# Changing a minibinder against Dictyostelia NADH dehydrogenase

The target was NADH dehydrogenase from Dictyostelia.

Target sequence: MEPYSRAELIVSVDSIWSVCERTMYAFEKCKIDNGNDPQACLKYSVSVAGCTQKIMREITKTCKPELDKAVHCVEENNMRTLKCTKETEELFKCFKTNSFEKLVLLIIDLYKN

Starting binder sequence: MTFKEFKELLKKFSEEELEEIEDEALEELEEIEKKSGSNPSSPFSNDFNGLYPQILYLIKEDKVLKKLK

A model of the two together, with the target as the first chain:
């Protein structure tokens, strides 16, 4: 659908990783096993991107004000999230409060197979 | 390492060390982006924004672990 900006993605890394870590581990293992083949891990990279899109959709829906504040801060600070710790922490707390448990259960269901 | 373990591990570093790690990780990510833009067969060329946070996190994790040695 609409691509998310780099700023939106970088401030959301903690939220994304907290839910998508299993897909990220699968991709990393594939890269270790297949090294230099750029096509070998394509399906795992698609899975990571799909999980990322789900998280960003929920953040945009439930935590838009916190997202926008964090995005503004990092855009003013050359994409350095550590200059924006308060804003990124508020975004992550909002995500955990409003979306985390729901998305974890949905993601676990998708990967039961 | 789990997300929670990683966040606890970061607390062992000074603010300056963490800023250096982020700077280095962002620079490495920019190099990966350049390779994707110049190589359309790259697995990153079509979905870099979808992979951006995953790649950044993995780079940061690697740099943190190397600094503990």
């Amino acid at each position: 659908m609409e691509p998310y900006s780099r700023a939106e993605l970088i401030v959301s890394v903690d939220s994304i990783w907290s839910v998508c870590e299993r897909t990220m581990y699968a991709f990393e293992k594939c890269k270790i096993d297949n090294g230099n083949d750029p096509q070998a891990c394509l399906k795992y990279s698609v899975s990571v991107a799909g999980c990322t899109q789900k998280i960003m959709r929920e953040i945009t829906k439930t935590c838009k004000p916190e997202l926008d504040k964090a995005v503004h801060c990092v855009e003013e600070n050359n994409m350095r999230t550590l200059k924006c710790t308060k804003e990124t922490e508020e975004l992550f707390k909002c995500f955990k409060t409003n979306s985390f448990e729901k998305l974890v259960l949905l993601i676990i269901d998708l990967y039961k197979n | 390492m789990t997300f929670k373990e990683f966040k606890e591990l970061l607390k062992k570093f000074s603010e300056e060390e963490l800023e250096e790690i982020e700077d280095e990780a962002l620079e490495e990510l920019e190099e990966i982006e350049k390779k994707s833009g110049s190589n359309p067969s790259s697995p990153f060329s079509n979905d870099f924004n979808g992979l951006y946070p995953q790649i950044l996190y993995l780079i940061k994790e690697d740099k943190v672990l190397k600094k503990l040695k």

All structures and outcomes described here were predicted by computation, and none was tested in an experiment.

## Round 1: D23E

In the starting design, binder D23 on helix 2 lay against target R80 and formed a salt bridge with it. The predicted binding outlook for D23E was neutral. The longer glutamate kept both interactions, suggesting that either acid could serve, although binder Y52 and P53 lost contact with target I10 and V13, respectively. The starting design remained the reference, meaning the best design so far, on which the next change was made.

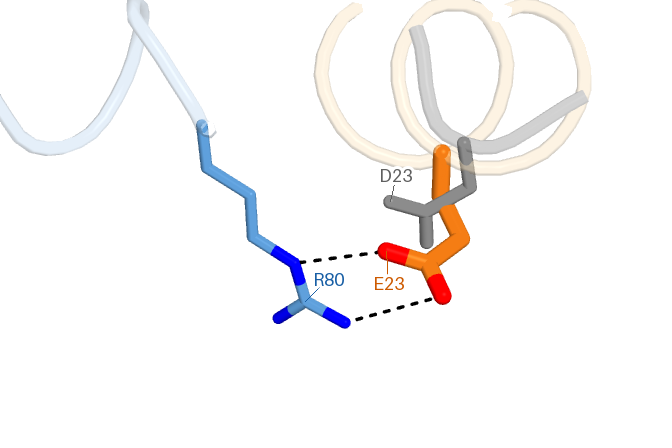
D23E beside target R80, with the old side chain in gray, the new one in orange and the target in blue. Only one of the repeated predictions is pictured each time, with dashes for its possible hydrogen bonds; the description keeps to bonds found in a majority of the models.

## Round 2: E22R

Binder E22, also on helix 2, rested against target R80, T81 and L82, hydrogen-bonding to the T81 side chain and the backbone of T81 and L82. Carrying E22R, the binder was predicted to attach less firmly. It could not be placed reliably on the target, and the change was dropped. Arginine probably could not replace glutamate as a hydrogen-bond acceptor, and may have repelled R80.

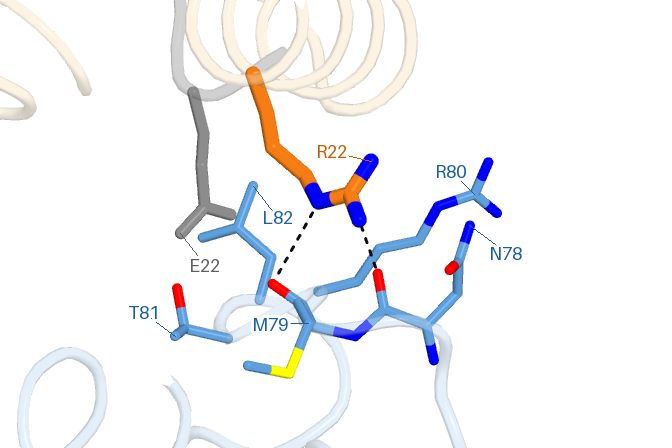
E22R with the target stretch from N78 to L82.

## Round 3: E19Y

Binder E19 on helix 2 touched target L82 and formed a salt bridge with K83. With E19Y, binding was expected to stay level with the reference. Tyrosine lay against both target residues, so added surface contact may have offset the lost charge pair. Elsewhere, binder P53 lost contact with target V13. The change was not kept.

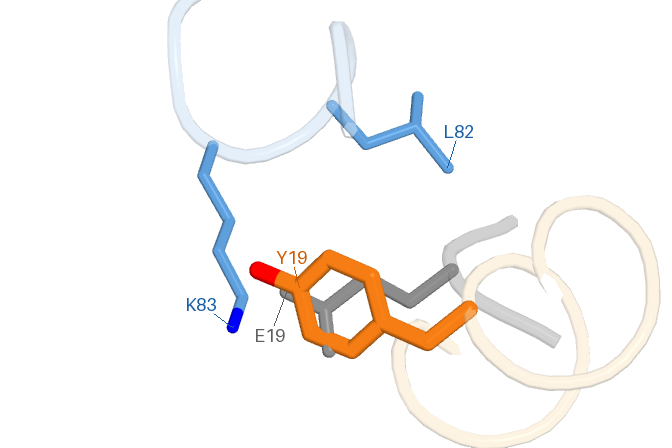
E19Y beside target L82 and K83.

## Round 4: K7E

Binder K7 on helix 1 formed a salt bridge with target D14. With K7E, the prediction was that the binder might well bind less avidly. No dependable bound arrangement emerged, plausibly because an attraction had become a repulsion between acids. K7 stayed.

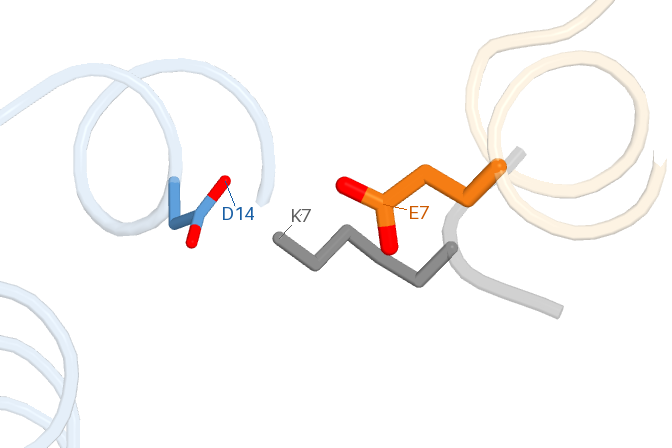
K7E beside target D14.

## Round 5: E22R and E33A

E22R again replaced the binder's hydrogen-bonding partner for target T81 and L82, while E33A removed the helix 2 acid paired with target R6. This variant's affinity was estimated to be lower than that of the reference. Its position on the target was uncertain, and neither change was kept. Since E22R had been unfavorable alone, the effect of E33A remained unknown.

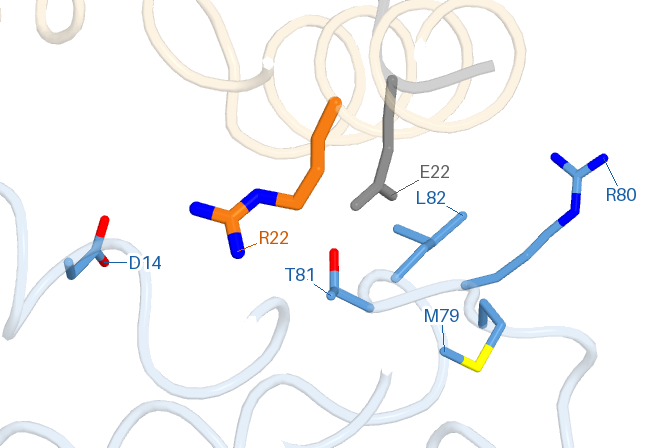
E22R with target D14 and M79 through L82.

## Round 6: L58F

Binder L58 on helix 3 rested against target E28. For L58F, the computed binding outlook was positive. Phenylalanine reached target W17, M24 and Y25 as well as E28, and its broad ring probably covered this aromatic and nonpolar patch more fully than leucine could.

Nearby, binder G50 and P53 gained contact with target T52, Q54 hydrogen-bonded to target E28, and binder E61 no longer sat close to that like charge. The L58F variant became the reference.

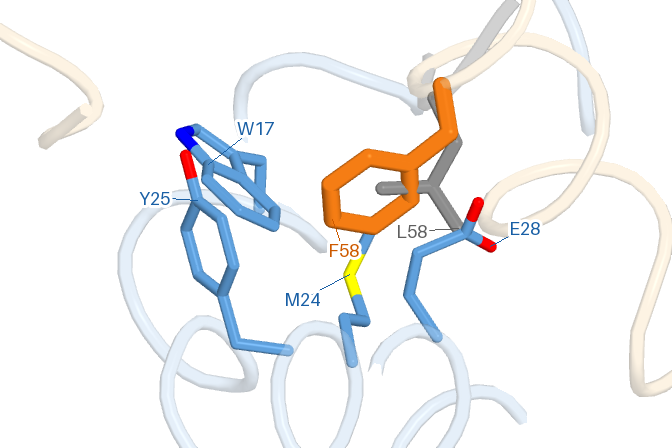
L58F among target W17, M24, Y25 and E28.

## Round 7: L26W

Binder L26 on helix 2 leaned on target R80. Carrying L26W, the binder was expected to hold the target less firmly. Tryptophan kept that contact, reached target M79 and hydrogen-bonded to its backbone. However, binder E22, P43 and F44 lost their packing against target T81, P38 and F27, respectively. The bulky ring may have shifted the binder at a cost exceeding the local gain. L26 stayed.

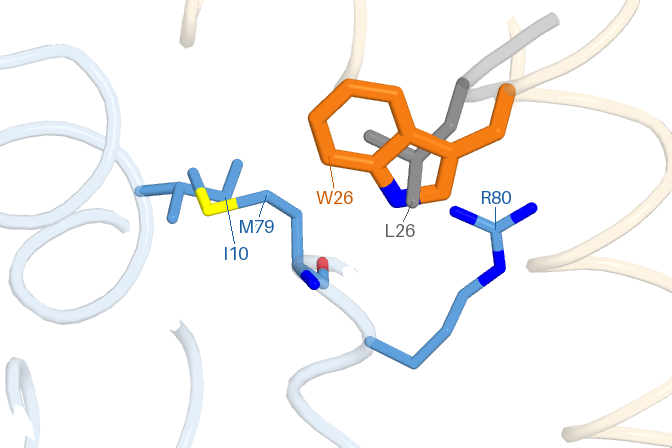
L26W with target I10, M79 and R80.

## Round 8: Q54A

Binder Q54 on helix 3 touched target M24, F27 and V48, and hydrogen-bonded to E28, K31 and the M24 backbone. Once Q54A was made, predicted binding stayed level with the reference. Alanine retained only contact with M24. The glutamine's hydrogen bonds may have been worth little overall, since polar groups must give up water to form them. The change was not adopted.

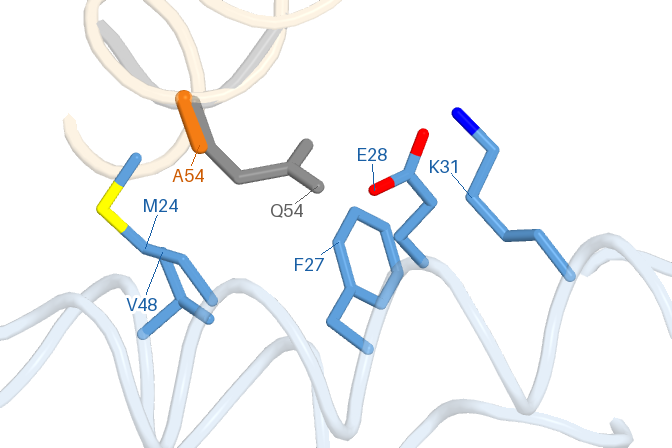
Q54A among target M24, F27, E28, K31 and V48.

## Round 9: L26E and Y52S

Binder L26 lay against target R80, and Y52 on helix 3 covered target R6, L9 and I10. With L26E and Y52S, the binder was predicted to bind far less avidly. No reliable complex emerged, and both changes were discarded. Replacing large side chains with an acid and a small alcohol probably removed useful nonpolar contact, though their effects could not be separated.

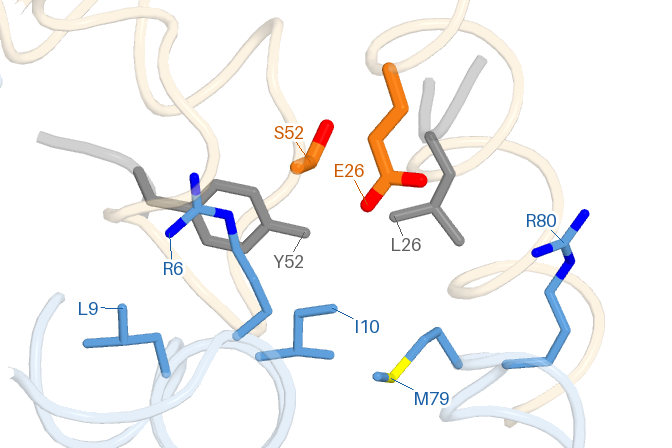
Y52S and L26E laid onto the earlier design's pose, with target R6, L9, I10, M79 and R80.

## Round 10: P43I and Y57V

Binder P43, in a loop, touched target P38, while Y57 on helix 3 lay against target W17 and M24 and hydrogen-bonded to W17. The affinity of the variant with P43I and Y57V was estimated to be higher than that of the reference. Yet I43 had no consistent target partner, and V57 merely touched W17, so the contacts did not explain the gain. Both changes entered the reference.

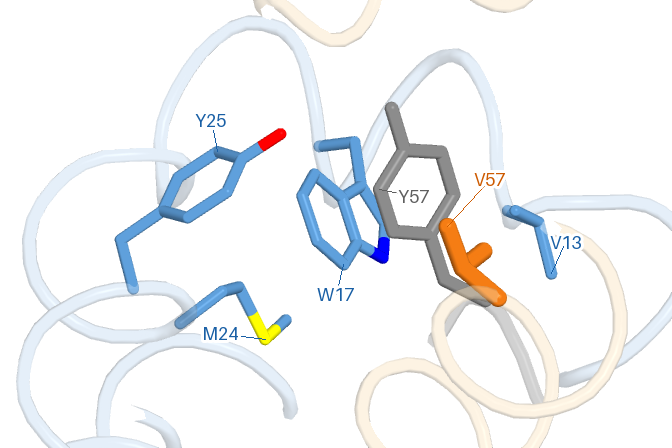
Y57V with target V13, W17, M24 and Y25.

## Round 11: F3Y

Binder F3 on helix 1 rested on target D14 and W17, with its backbone hydrogen-bonded to target E21. The modelled binding outlook for F3Y was neutral. Tyrosine preserved these contacts and added a hydrogen bond to D14, which apparently brought little net benefit in this design. The reference was unchanged.

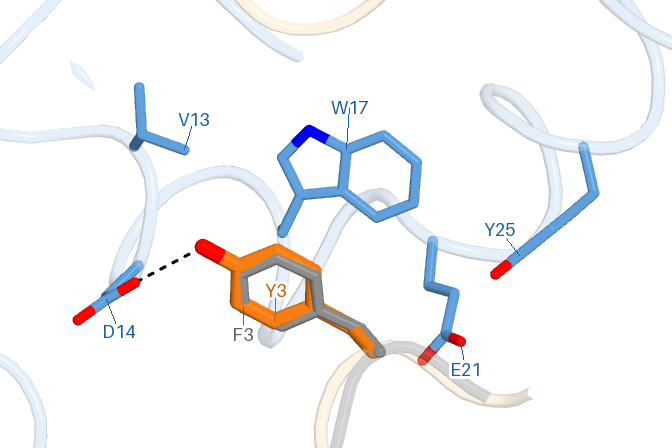
F3Y with target V13, D14, W17, E21 and Y25.

## Round 12: E19L

Binder E19 still touched target L82 and paired with K83. Carrying E19L, the binder was predicted to attach about as firmly as before. Leucine contacted target R80, L82 and K83, and binder L26 reached target M79. As with tyrosine here, packing seemed able to replace the salt bridge. E19 was retained.

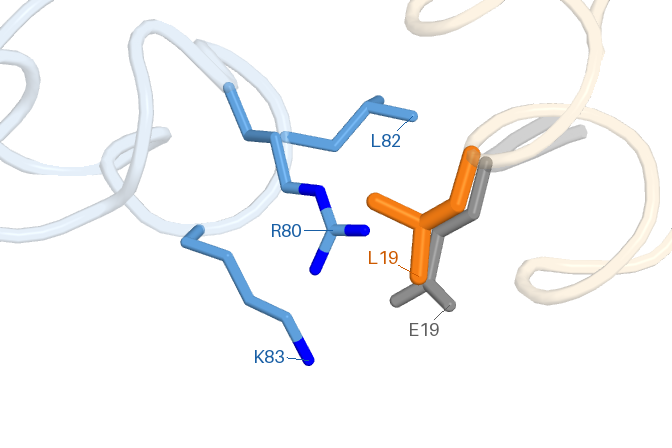
E19L beside target R80, L82 and K83.

## Round 13: E22R, D23I and Y52W

Binder E22 hydrogen-bonded to target T81 and L82, D23 paired with target R80, and Y52 covered target R6, L9 and I10. With E22R, D23I and Y52W, binding was expected to fall far below that of the reference. The bound arrangement was uncertain, and the set was rejected. Removing acids and adding positive charge near R80 was a likely cause, though the larger ring at position 52 may also have fitted poorly.

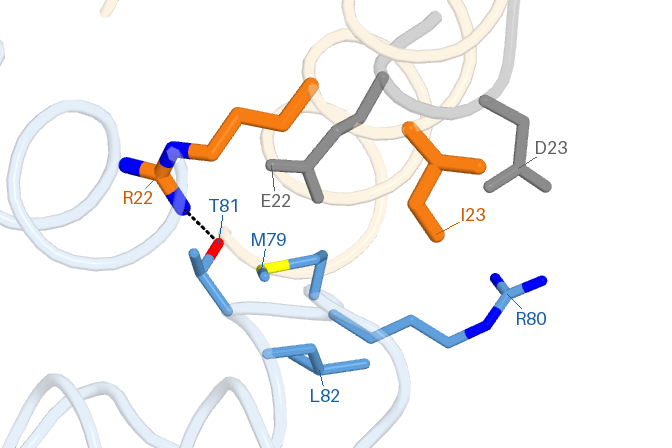
E22R and D23I with target M79 through L82.

## Round 14: F3Y, L29I and F44Y

Binder F3 lay on target D14 and W17, L29 on helix 2 had no consistent target partner, and loop residue F44 touched target F27. With F3Y, L29I and F44Y, the model suggested that the binder might well bind more avidly.

Both tyrosines kept the earlier ring contacts. Y3 added a hydrogen bond to target D14, Y44 touched and hydrogen-bonded to target K31, and I29 remained unengaged. The new hydroxyl groups offered a plausible explanation, but this round isolated no single change, and F3Y alone had been neutral. All three were carried forward.

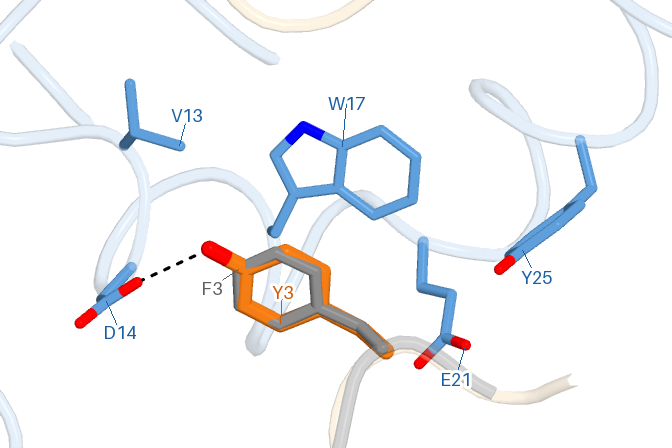
F3Y among target V13, D14, W17, E21 and Y25.

## Round 15: E61M

Binder E61 on helix 3 hydrogen-bonded to target Y25. The E61M variant's affinity was estimated to exceed that of the reference. Methionine only grazed Y25, while binder E22 and Y44 lost packing against target T81 and K31, respectively. The contacts did not account for the gain, although removing an acid in the neighborhood of target E28 may have helped. E61M joined the reference.

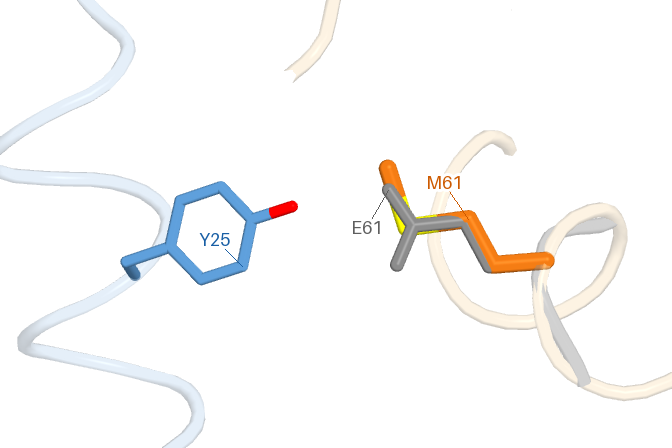
E61M beside target Y25.

## Round 16: F48P

Binder F48 on helix 3 made only glancing contact with target R6. The predicted binding outlook for F48P was strongly negative. The binder could not be positioned with confidence, and F48 stayed. With so little contact to lose, the likelier cause was structural: proline restricts the backbone and lacks an amide hydrogen, and may have distorted the start of this helix.

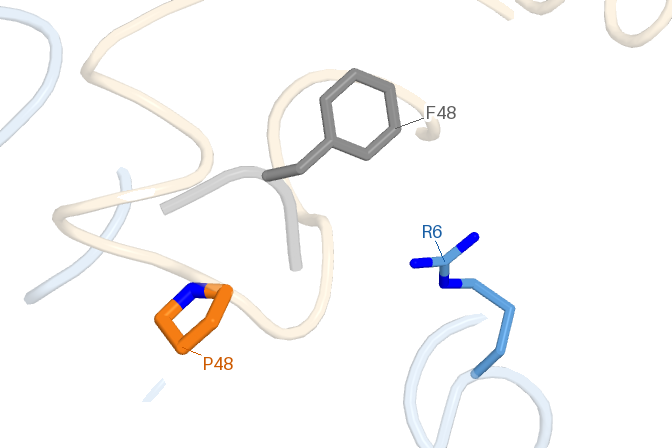
F48P laid onto the earlier design's pose, beside target R6.

## Round 17: E15K

Binder E15 on helix 2 had no lasting contact with the target. Carrying E15K, the binder was expected to attach with about equal firmness. Lysine hydrogen-bonded to the backbone of target L82, while binder E22 shifted its packing from target L82 to T81. Pinning down a flexible lysine may have cost as much as the bond provided. The change was left out.

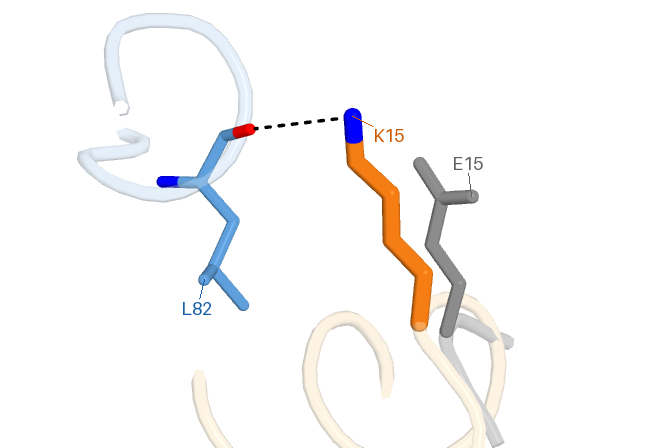
E15K beside target L82.

## Round 18: Y3F

Binder Y3 rested on target D14 and W17 and hydrogen-bonded to D14. Once Y3F restored the original residue, binding was expected to decrease relative to the reference. Phenylalanine kept the packing and also reached target S18 and F92, but lost the bond to D14. That bond apparently mattered here, although adding it in round 11 had been neutral, so its value may have depended on the intervening changes. Y3 stayed.

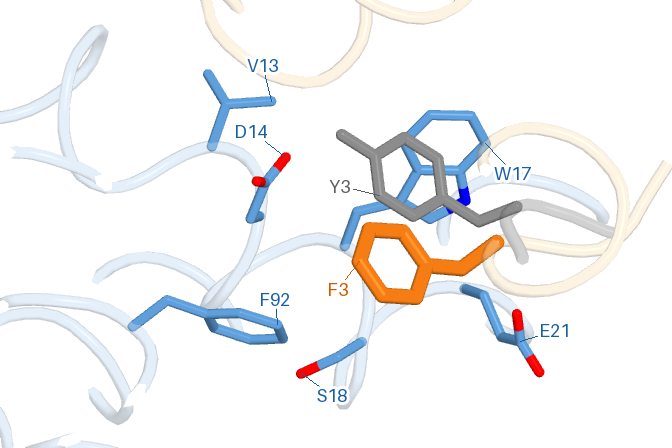
Y3F with target V13, D14, W17, S18, E21 and F92.

## Round 19: D47E, Y52H and Q54E

Binder loop residue D47 brushed target A49, Y52 lay on target R6 and I10, and Q54 hydrogen-bonded to target M24, E28 and K31. With D47E, Y52H and Q54E, the binder was predicted to bind far less avidly.

Neither E47 nor H52 held a consistent contact. E54 formed a salt bridge with target K31 but sat near the like charge of E28. Despite some new packing elsewhere, binder Y44 lost target F27 and K31, and N49 lost its hydrogen bond to target R6. Lost aromatic contact and charge repulsion could both have contributed. None of the changes was kept.

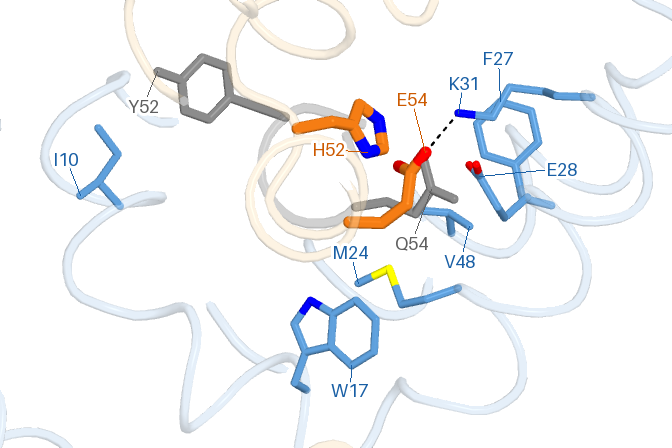
Q54E and Y52H with target I10, W17, M24, F27, E28, K31 and V48.

## The final design

The best design was the reference established in round 15, carrying F3Y, L29I, P43I, F44Y, Y57V, L58F and E61M. Its predicted binding was far better than that of the starting design.

Final binder sequence: MTYKEFKELLKKFSEEELEEIEDEALEEIEEIEKKSGSNPSSIYSNDFNGLYPQILVFIKMDKVLKKLK

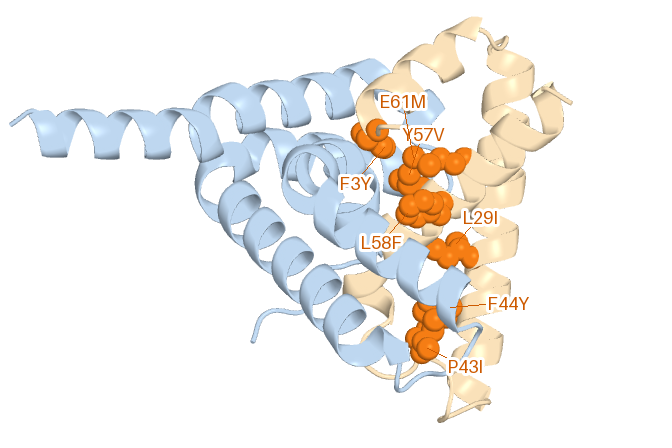
The whole final complex, with the target in pale blue, the binder in pale orange and side chains that differ from the start as orange spheres.

## What this target wants from a binder

The predictions favored an aromatic ring at binder position 58, against target W17, M24 and Y25, and methionine over glutamate at 61. In the final setting they also favored tyrosine at 3, which combined packing with a hydrogen bond to target D14. Binder I43 and Y44 near target F27, and V57 on target W17, were supported only as parts of combined changes.

The favored designs matched the target's charges, with binder K7 facing target D14, E22 hydrogen-bonding to target T81 and L82, and an acid at 23 beside target R80. They also kept L26 against target R80 and Y52 against target R6 and I10. Every variant that replaced Y52 fared far worse, although each carried other changes too. Positions 15 and 19 were more tolerant, and 54 accepted alanine.

The predictions argued against reversing the charge at 7 or 22, placing tryptophan at 26 or putting proline at 48, and more tentatively against acids near target E28. Added contacts alone were no assurance of better predicted binding, particularly when they came at the expense of packing elsewhere.